The target is the integron-associated effector binding protein domain-containing protein from Tumebacillus.

Target sequence: MNSSIDFSLFAGQIVNSVEFDNLSSHLKFSYGALHIECFWRVRTREYILYGKYDAEALPRLRQDLMGCTVTAVLHREFPSDLTVELRDDLYLEVICSSTLSDNWQLTRPDGFYLVASPSGRYTFWEPELKIDIAEDT

Starting minibinder sequence: MKLTKAQLERRTEATLAIHSALRKLERGELTVDDVKDVVAGFGPELADVAERVLDNNRDHMSAEDYEEIKAFIEELAQ

Here is the predicted structure of the unmutated complex.
Amino acid sequence: MNSSIDFSLFAGQIVNSVEFDNLSSHLKFSYGALHIECFWRVRTREYILYGKYDAEALPRLRQDLMGCTVTAVLHREFPSDLTVELRDDLYLEVICSSTLSDNWQLTRPDGFYLVASPSGRYTFWEPELKIDIAEDT
Amino acid sequence: MKLTKAQLERRTEATLAIHSALRKLERGELTVDDVKDVVAGFGPELADVAERVLDNNRDHMSAEDYEEIKAFIEELAQ
């Protein structure tokens, strides 16, 4: 069962950056970010293509996601798993797998703030800010 | 509020970093002074972000720690 959170402003955003370290992956979107500390995998509708612990998974994640358009974000009520749907039958699934630390966090500069807590629950704060992007060249 | 692309990125970075610091405080991995250092590193321009993240995590800290960090953010913003 999906949560009732409104993810519509993520649709149409572009993956601008995929960075990673020993324990986490950090995706920057055109208007937000996804920070992942738990297990994740990339799949199509028919196949799992690779996941966090596969050889070369992080370089492949960057190669596959950089520049892609987000078409939808789906969020499970429990466990608080997140699916980022990308163009052309590509899905990033973020799977709550820790009871000790936050699993993932999804943010936008307008105050949208969704955290998958330990044990697979979540906390959500709705956006509060009206932000206009200043002209900048 | 009008923000440049760089300012938008900084706000997102501050949100994630301050949230992480507050959860480490909850777990005993950082001190209140460590959290203040993280907040100070983002500066007064991001005090509104710091206060929002603090308030969002109110249930994850003692009243004493909340008030101490909130006072620090208010002082930073002046």

All structures and binding outcomes here are computer predictions, not measurements.

The first candidate, L16S, is computed to be unfavorable against the starting design. In the binder's first helix, L16 rests against target H26, H35, Q105 and T107, and with serine there the binder can no longer be placed reliably. Even polar target residues offer ring faces and carbon atoms to pack against, and serine is probably too small and polar to cover them.

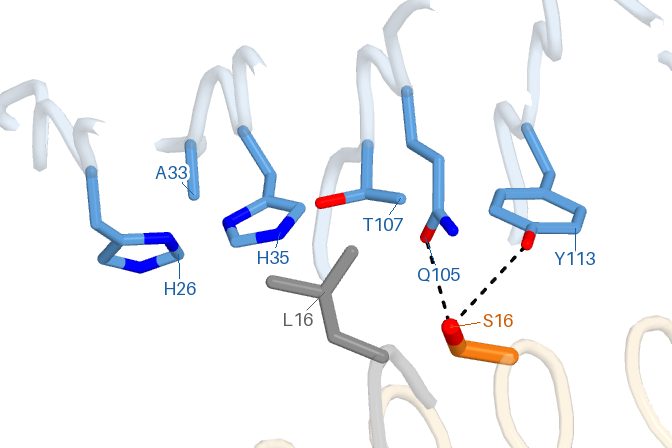
Binder mutation L16S, with the old side chain in gray, the new one in orange, and target residues including H26, H35, Q105 and T107 in blue. Here and below, any dashes link polar atoms that lie close in one sampled model; only those that persist from model to model count as bonds in the text.

V53I, in the binder's third helix, is computed to be neutral. Valine only grazes target Y113, whereas isoleucine, one carbon larger, sits against it. The added contact brings no clear predicted benefit, so the starting design remains the running best.

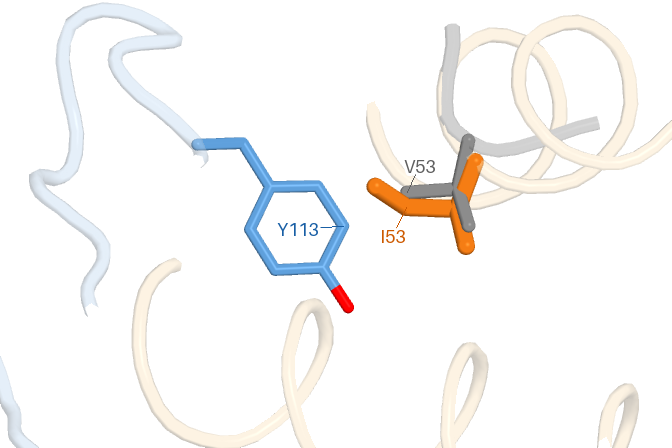
Binder mutation V53I beside target Y113.

The computed effect of H19L is unfavorable. From the first helix, binder H19 hydrogen bonds to target D102 and Y113 and lies against Q105, Y113 and V115. The leucine candidate has no dependable predicted placement. Leucine offers similar bulk but no side-chain hydrogen bonds, which suggests that histidine's polarity or flat shape matters here.

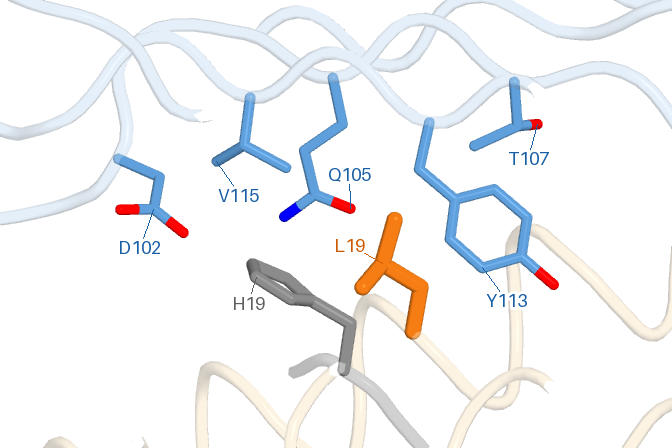
Binder mutation H19L among target D102, Q105, Y113 and V115.

R23H is also computed to be unfavorable. One turn farther along the helix, binder R23 lies against target D102 and forms a salt bridge with it. With histidine, the arrangement of the complex becomes uncertain. Being shorter and mostly uncharged, histidine is probably a poorer partner for the aspartate.

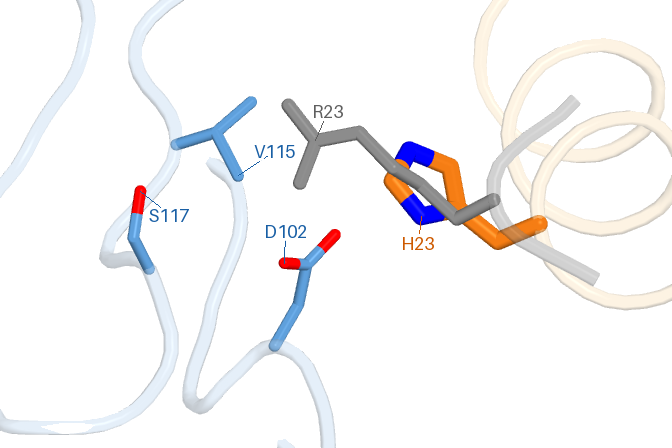
Binder mutation R23H with target D102, V115 and S117.

For R27E, the computed result is unfavorable. Binder R27, late in the first helix, only brushes target L100 and S101, yet the glutamate candidate yields no trustworthy complex. Such light contacts do not explain the result, although a new negative charge in the neighborhood of target D102 could be unwelcome.

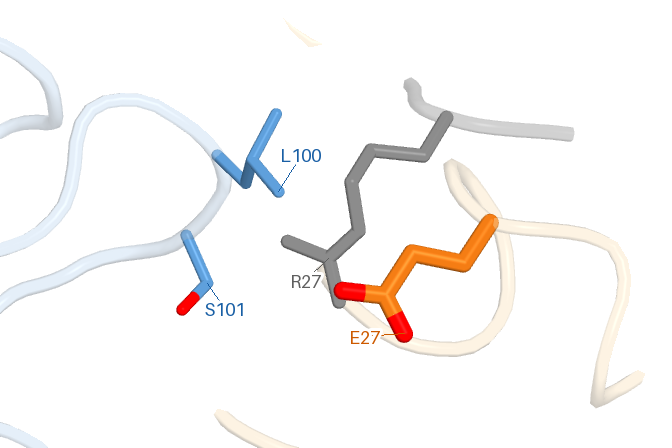
Binder mutation R27E near target L100 and S101.

The next candidate carries R11M and is computed to be unfavorable. Binder R11, in the first helix, makes only glancing contact with target P109, L129 and I131. Methionine might seem suited to these nonpolar neighbors, but it leaves the binder's position in doubt. The contacts offer no clear reason.

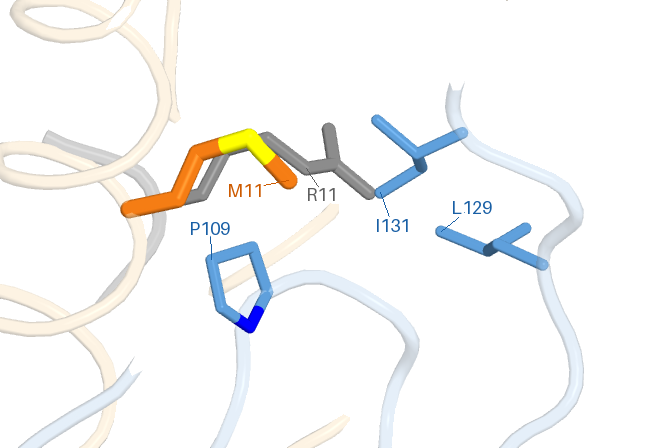
Binder mutation R11M with target P109, L129 and I131.

S20R is computed to be favorable. Serine at this first-helix position has no lasting contact with the target, while arginine lies against target H35 and forms a salt bridge with E37. Its length and positive charge plausibly let it use an acidic site that serine cannot reach. Elsewhere, binder R11 gains packing and a hydrogen bond to the backbone at target P109, and binder T12 meets target G32. This candidate becomes the running best, and S20R is carried forward.

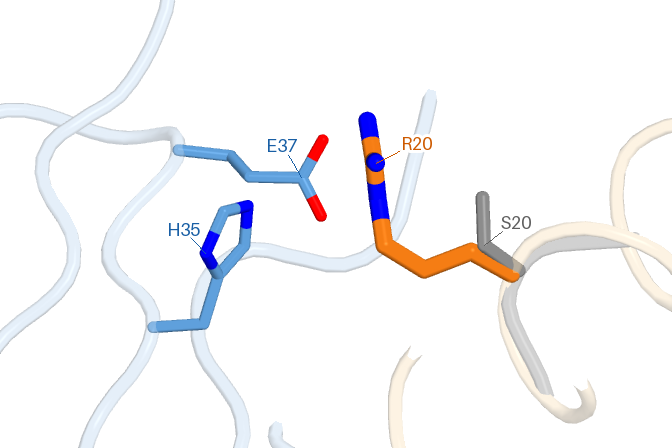
Binder mutation S20R with target H35 and E37.

Added to that design, N56R is computed to make no appreciable difference. Binder N56, in the third helix, touches target W125 and hydrogen bonds to it. Arginine keeps the packing, exchanges that hydrogen bond for one to the backbone of target G111, and forms a salt bridge with target E128. However, binder R52 loses its packing on target G111 and its hydrogen bonds to the backbones of G111 and E126. The two arginines may compete for one site, so that gains and losses cancel. The mutation is not kept.

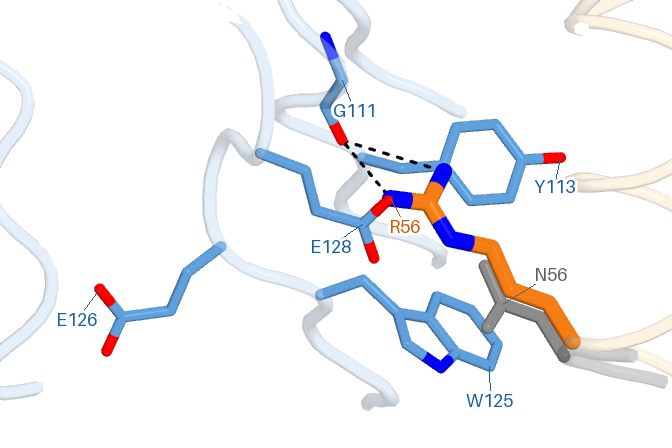
Binder mutation N56R among target G111, W125, E126 and E128.

L16K is computed to be strongly unfavorable. In the running best, binder L16 sits against target H35 and Q105, and with lysine no reliable binding arrangement emerges. A likely cause is the cost of pulling a charged group out of water into a packed site with no acid to pair with directly.

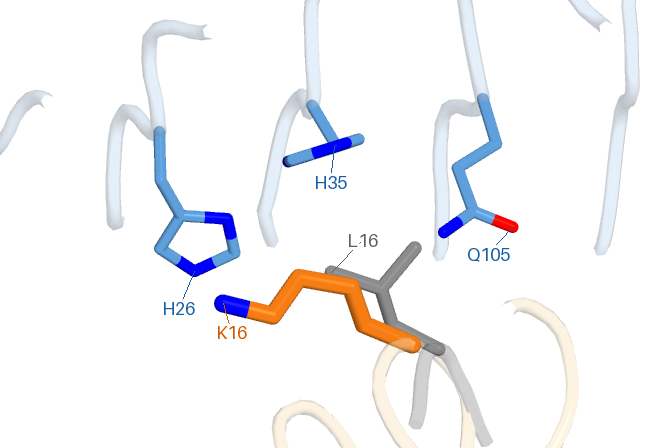
Binder mutation L16K with target H26, H35 and Q105.

At the binder's N-terminus, M1K comes out as unfavorable in the computation. M1 belongs to a short strand that makes backbone hydrogen bonds with target K130 and D132, and it also leans on target I131. Lysine retains only the bond to D132. Strand pairing is a backbone interaction, but the nonpolar contact with I131 may help hold it in place.

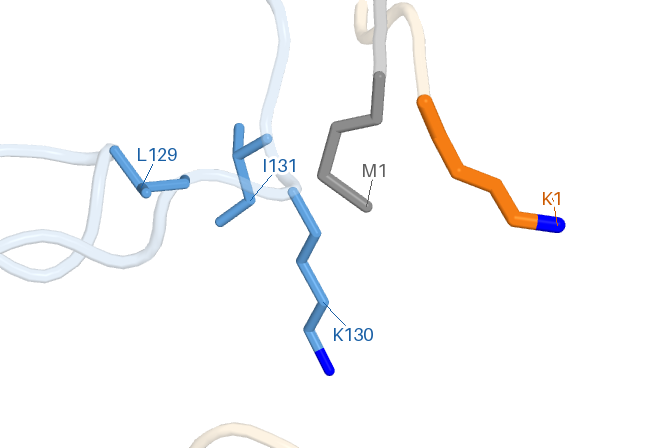
Binder mutation M1K alongside target L129, K130 and I131.

The L16I candidate is computed to be on a par with the running best. Isoleucine preserves leucine's contacts with target H35 and Q105 and adds T107, while binder T12 trades target A33 for R108 and P109. This first-helix position seems to accept either branched hydrophobic side chain. Leucine stays.

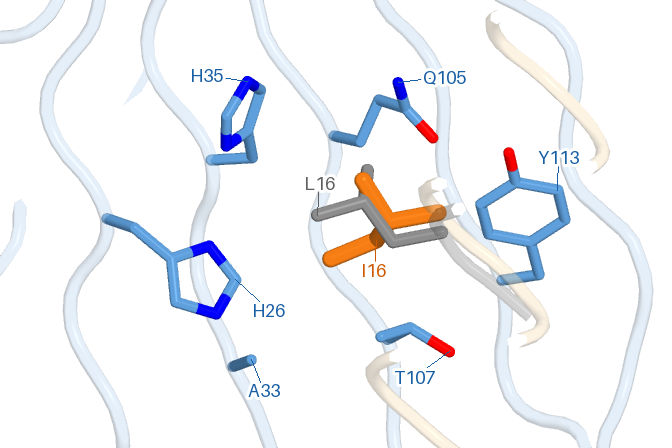
Binder mutation L16I among target A33, H35, Q105 and T107.

E9L, early in the first helix, is computed to be unfavorable. Binder E9 skims target K28, and leucine merely skims target F29 instead. Farther away, binder L16 gains contact with target H26, but binder R20 loses its salt bridge to target E37. That indirect loss may account for the outcome, as may removing a negative charge near the target's lysine.

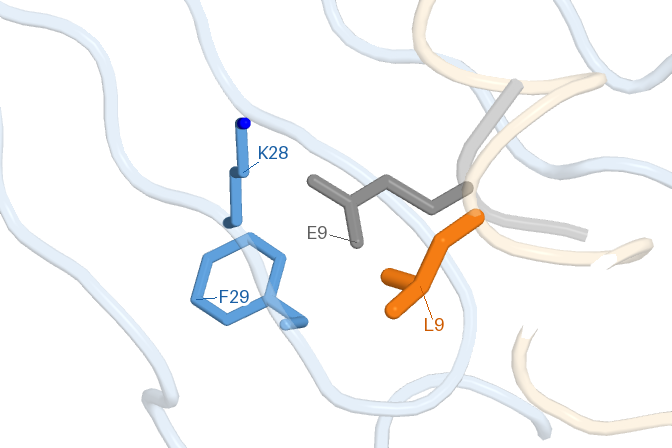
Binder mutation E9L near target K28 and F29.

With R20P, the computed change is unfavorable. Arginine's contact with target H35 and salt bridge to E37 give way to a faint touch on Q105. Binder E13 leaves target H26 for a salt bridge with K28, and binder N56 loses its hydrogen bond to target W125. Besides lacking reach and charge, proline has no backbone amide hydrogen and may distort the first helix.

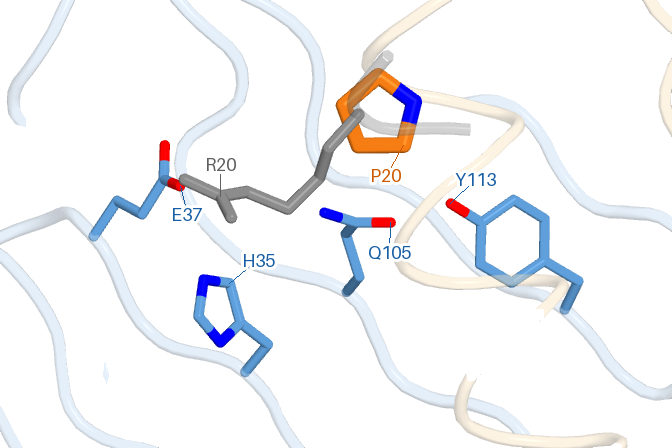
Binder mutation R20P with target H35, E37 and Q105.

R23M is computed to be very unfavorable. Binder R23 pairs with target D102 in the running best, and the methionine candidate cannot be positioned with any certainty. Methionine is long and flexible like arginine but neutral, so the result points to the charged tip as an important part of this side chain.

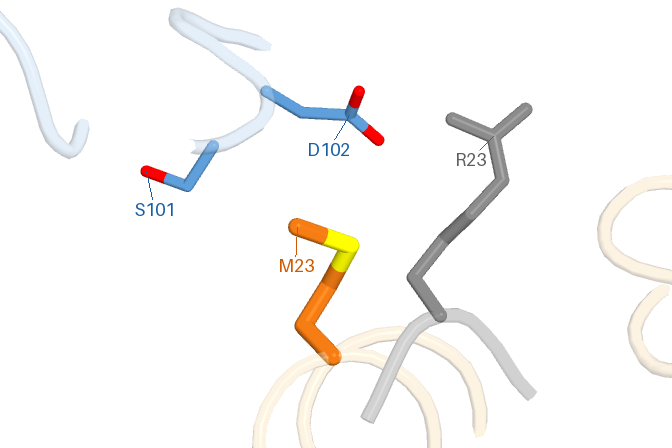
Binder mutation R23M beside target S101 and D102.

L8Y has a large unfavorable computed effect. Near the start of the first helix, binder L8 nestles among target Y31, P109, I131 and I133, a distinctly hydrophobic cluster. No credible complex is predicted with tyrosine. Its larger, rigid ring and polar hydroxyl probably fit poorly in a space that suits leucine.

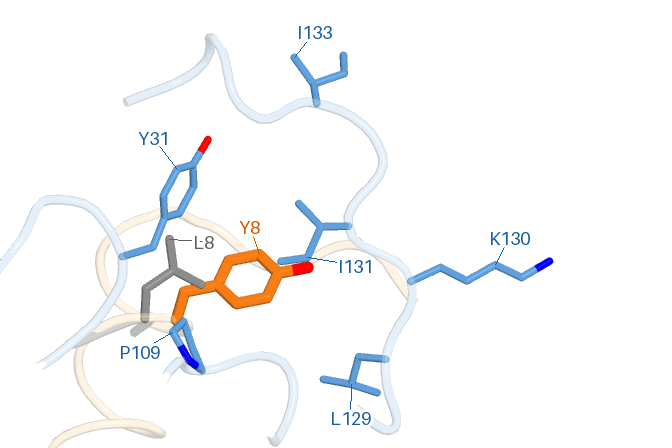
Binder mutation L8Y among target Y31, P109, I131 and I133.

N56K is computed to be strongly favorable. In the third helix, lysine gives up asparagine's hydrogen bond to target W125 but still lies against that residue, and it adds a hydrogen bond to the backbone of target G111 and a salt bridge with E128. The first helix adjusts too: binder T15 moves from target Y113 to T107, binder R20 reaches target Q105, and binder R23 settles against target D102. Hydrogen bonds are lost from binder R11 to the backbone of target P109 and from binder H19 to target D102.

Arginine at position 56 makes the same direct contacts without a predicted gain, so these alone do not explain the outcome. Lysine's smaller tip may be easier to accommodate beside binder R52. The running best is now S20R/N56K.

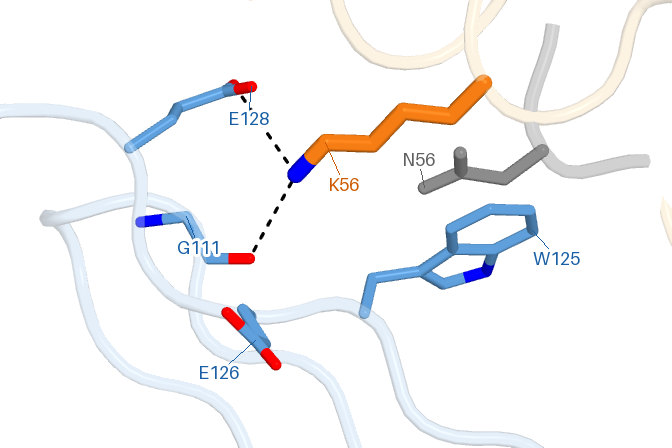
Binder mutation N56K with target G111, W125 and E128.

On this new background, L16K is again computed to be strongly unfavorable. Leucine contacts target H35, Q105 and T107, whereas lysine finds no stable partner and the binder shifts on the target. Binder M1, K2 and E9 lose their packing against target I131, D132 and K28, respectively. A charge at this central position appears to disturb the interface as far away as the N-terminal strand.

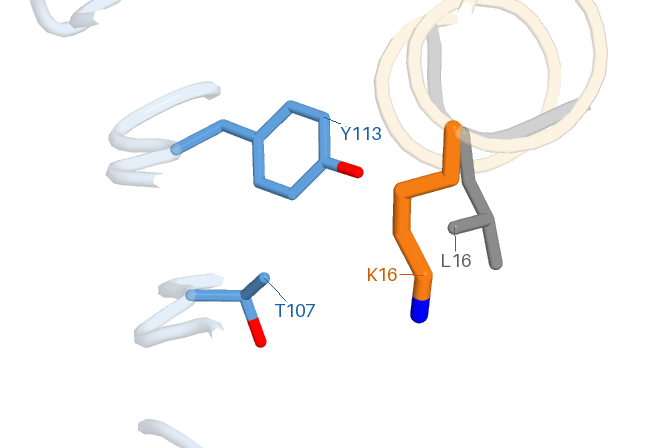
Binder mutation L16K with target T107 and Y113, the old binder overlaid on the new pose.

The computation rates R23V as highly unfavorable. Binder R23 now lies against target D102, Y113 and V115 while keeping its salt bridge to D102. With valine, the binding geometry is unresolved. Valine is short and uncharged, and together with histidine and methionine it suggests that this position needs both reach and positive charge.

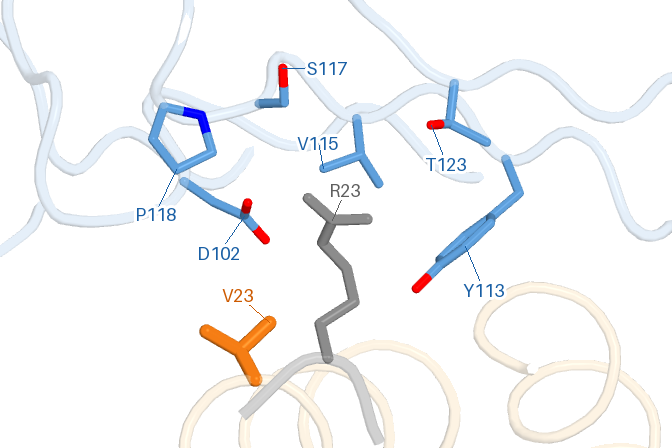
Binder mutation R23V among target D102, Y113, V115 and S117.

R20L is computed to be unfavorable. Binder R20 rests on target H35 and Q105 and pairs with E37, while leucine only grazes target D102, Q105 and Y113. Binder R23 also loses its contact with target Y113. Leucine suits a helix well, so the likelier problem is the loss of arginine's long, charged side chain.

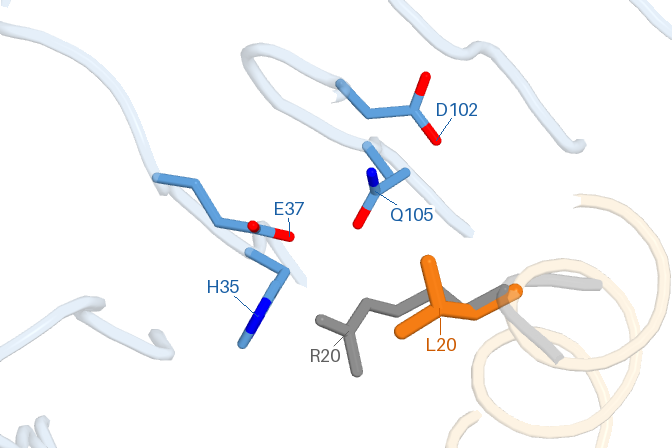
Binder mutation R20L with target H35, E37, D102 and Q105.

The best design overall is S20R/N56K. It is computed to be far more favorable than the start, and its interface is predicted with confidence.

Final sequence: MKLTKAQLERRTEATLAIHRALRKLERGELTVDDVKDVVAGFGPELADVAERVLDKNRDHMSAEDYEEIKAFIEELAQ

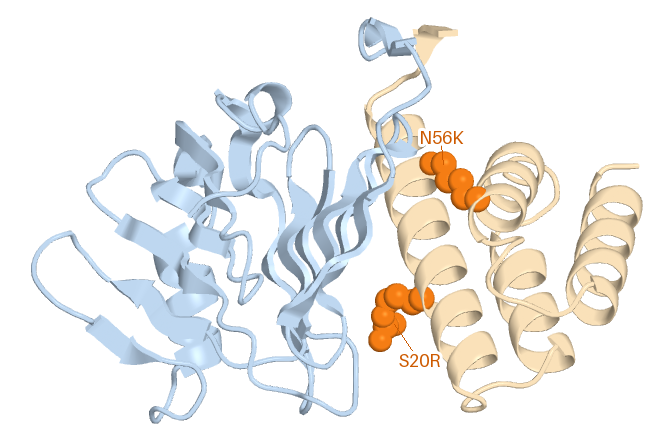
The whole final complex, with the target in pale blue, the binder in pale orange, and the side chains from S20R and N56K as orange spheres.

Against this target, the predictions favor a binder that combines strand pairing, hydrophobic anchors and well-placed positive charges. Binder residues 1 to 3 pair with the target backbone at K130, D132 and A134, with nonpolar M1 and L3 against target I131. Along the first helix, position 8 favors leucine over tyrosine in the cluster of target Y31, P109, I131 and I133. Position 16 favors leucine or isoleucine over target H35, Q105 and T107. Position 19 favors histidine over leucine, and in the final design it rests against target Y113 and W125.

Around these anchors, the predictions favor long basic side chains facing the target's acids: arginine at binder position 20 for target E37, arginine at 23 for target D102, and lysine at 56 for target E128 and the nearby G111 and W125. Binder R27 also pairs with target D102 in the final design, while binder E9 supplies the opposite charge for target K28. Both are best retained, as is binder R11 beside target P109.

The predictions argue against serine or lysine at binder position 16, a bulky ring at 8, lysine at 1, and removing the positive charge at 11, 20, 23 or 27. They also give no reason to add contacts for their own sake, since V53I, L16I and N56R each make new ones without improving predicted binding.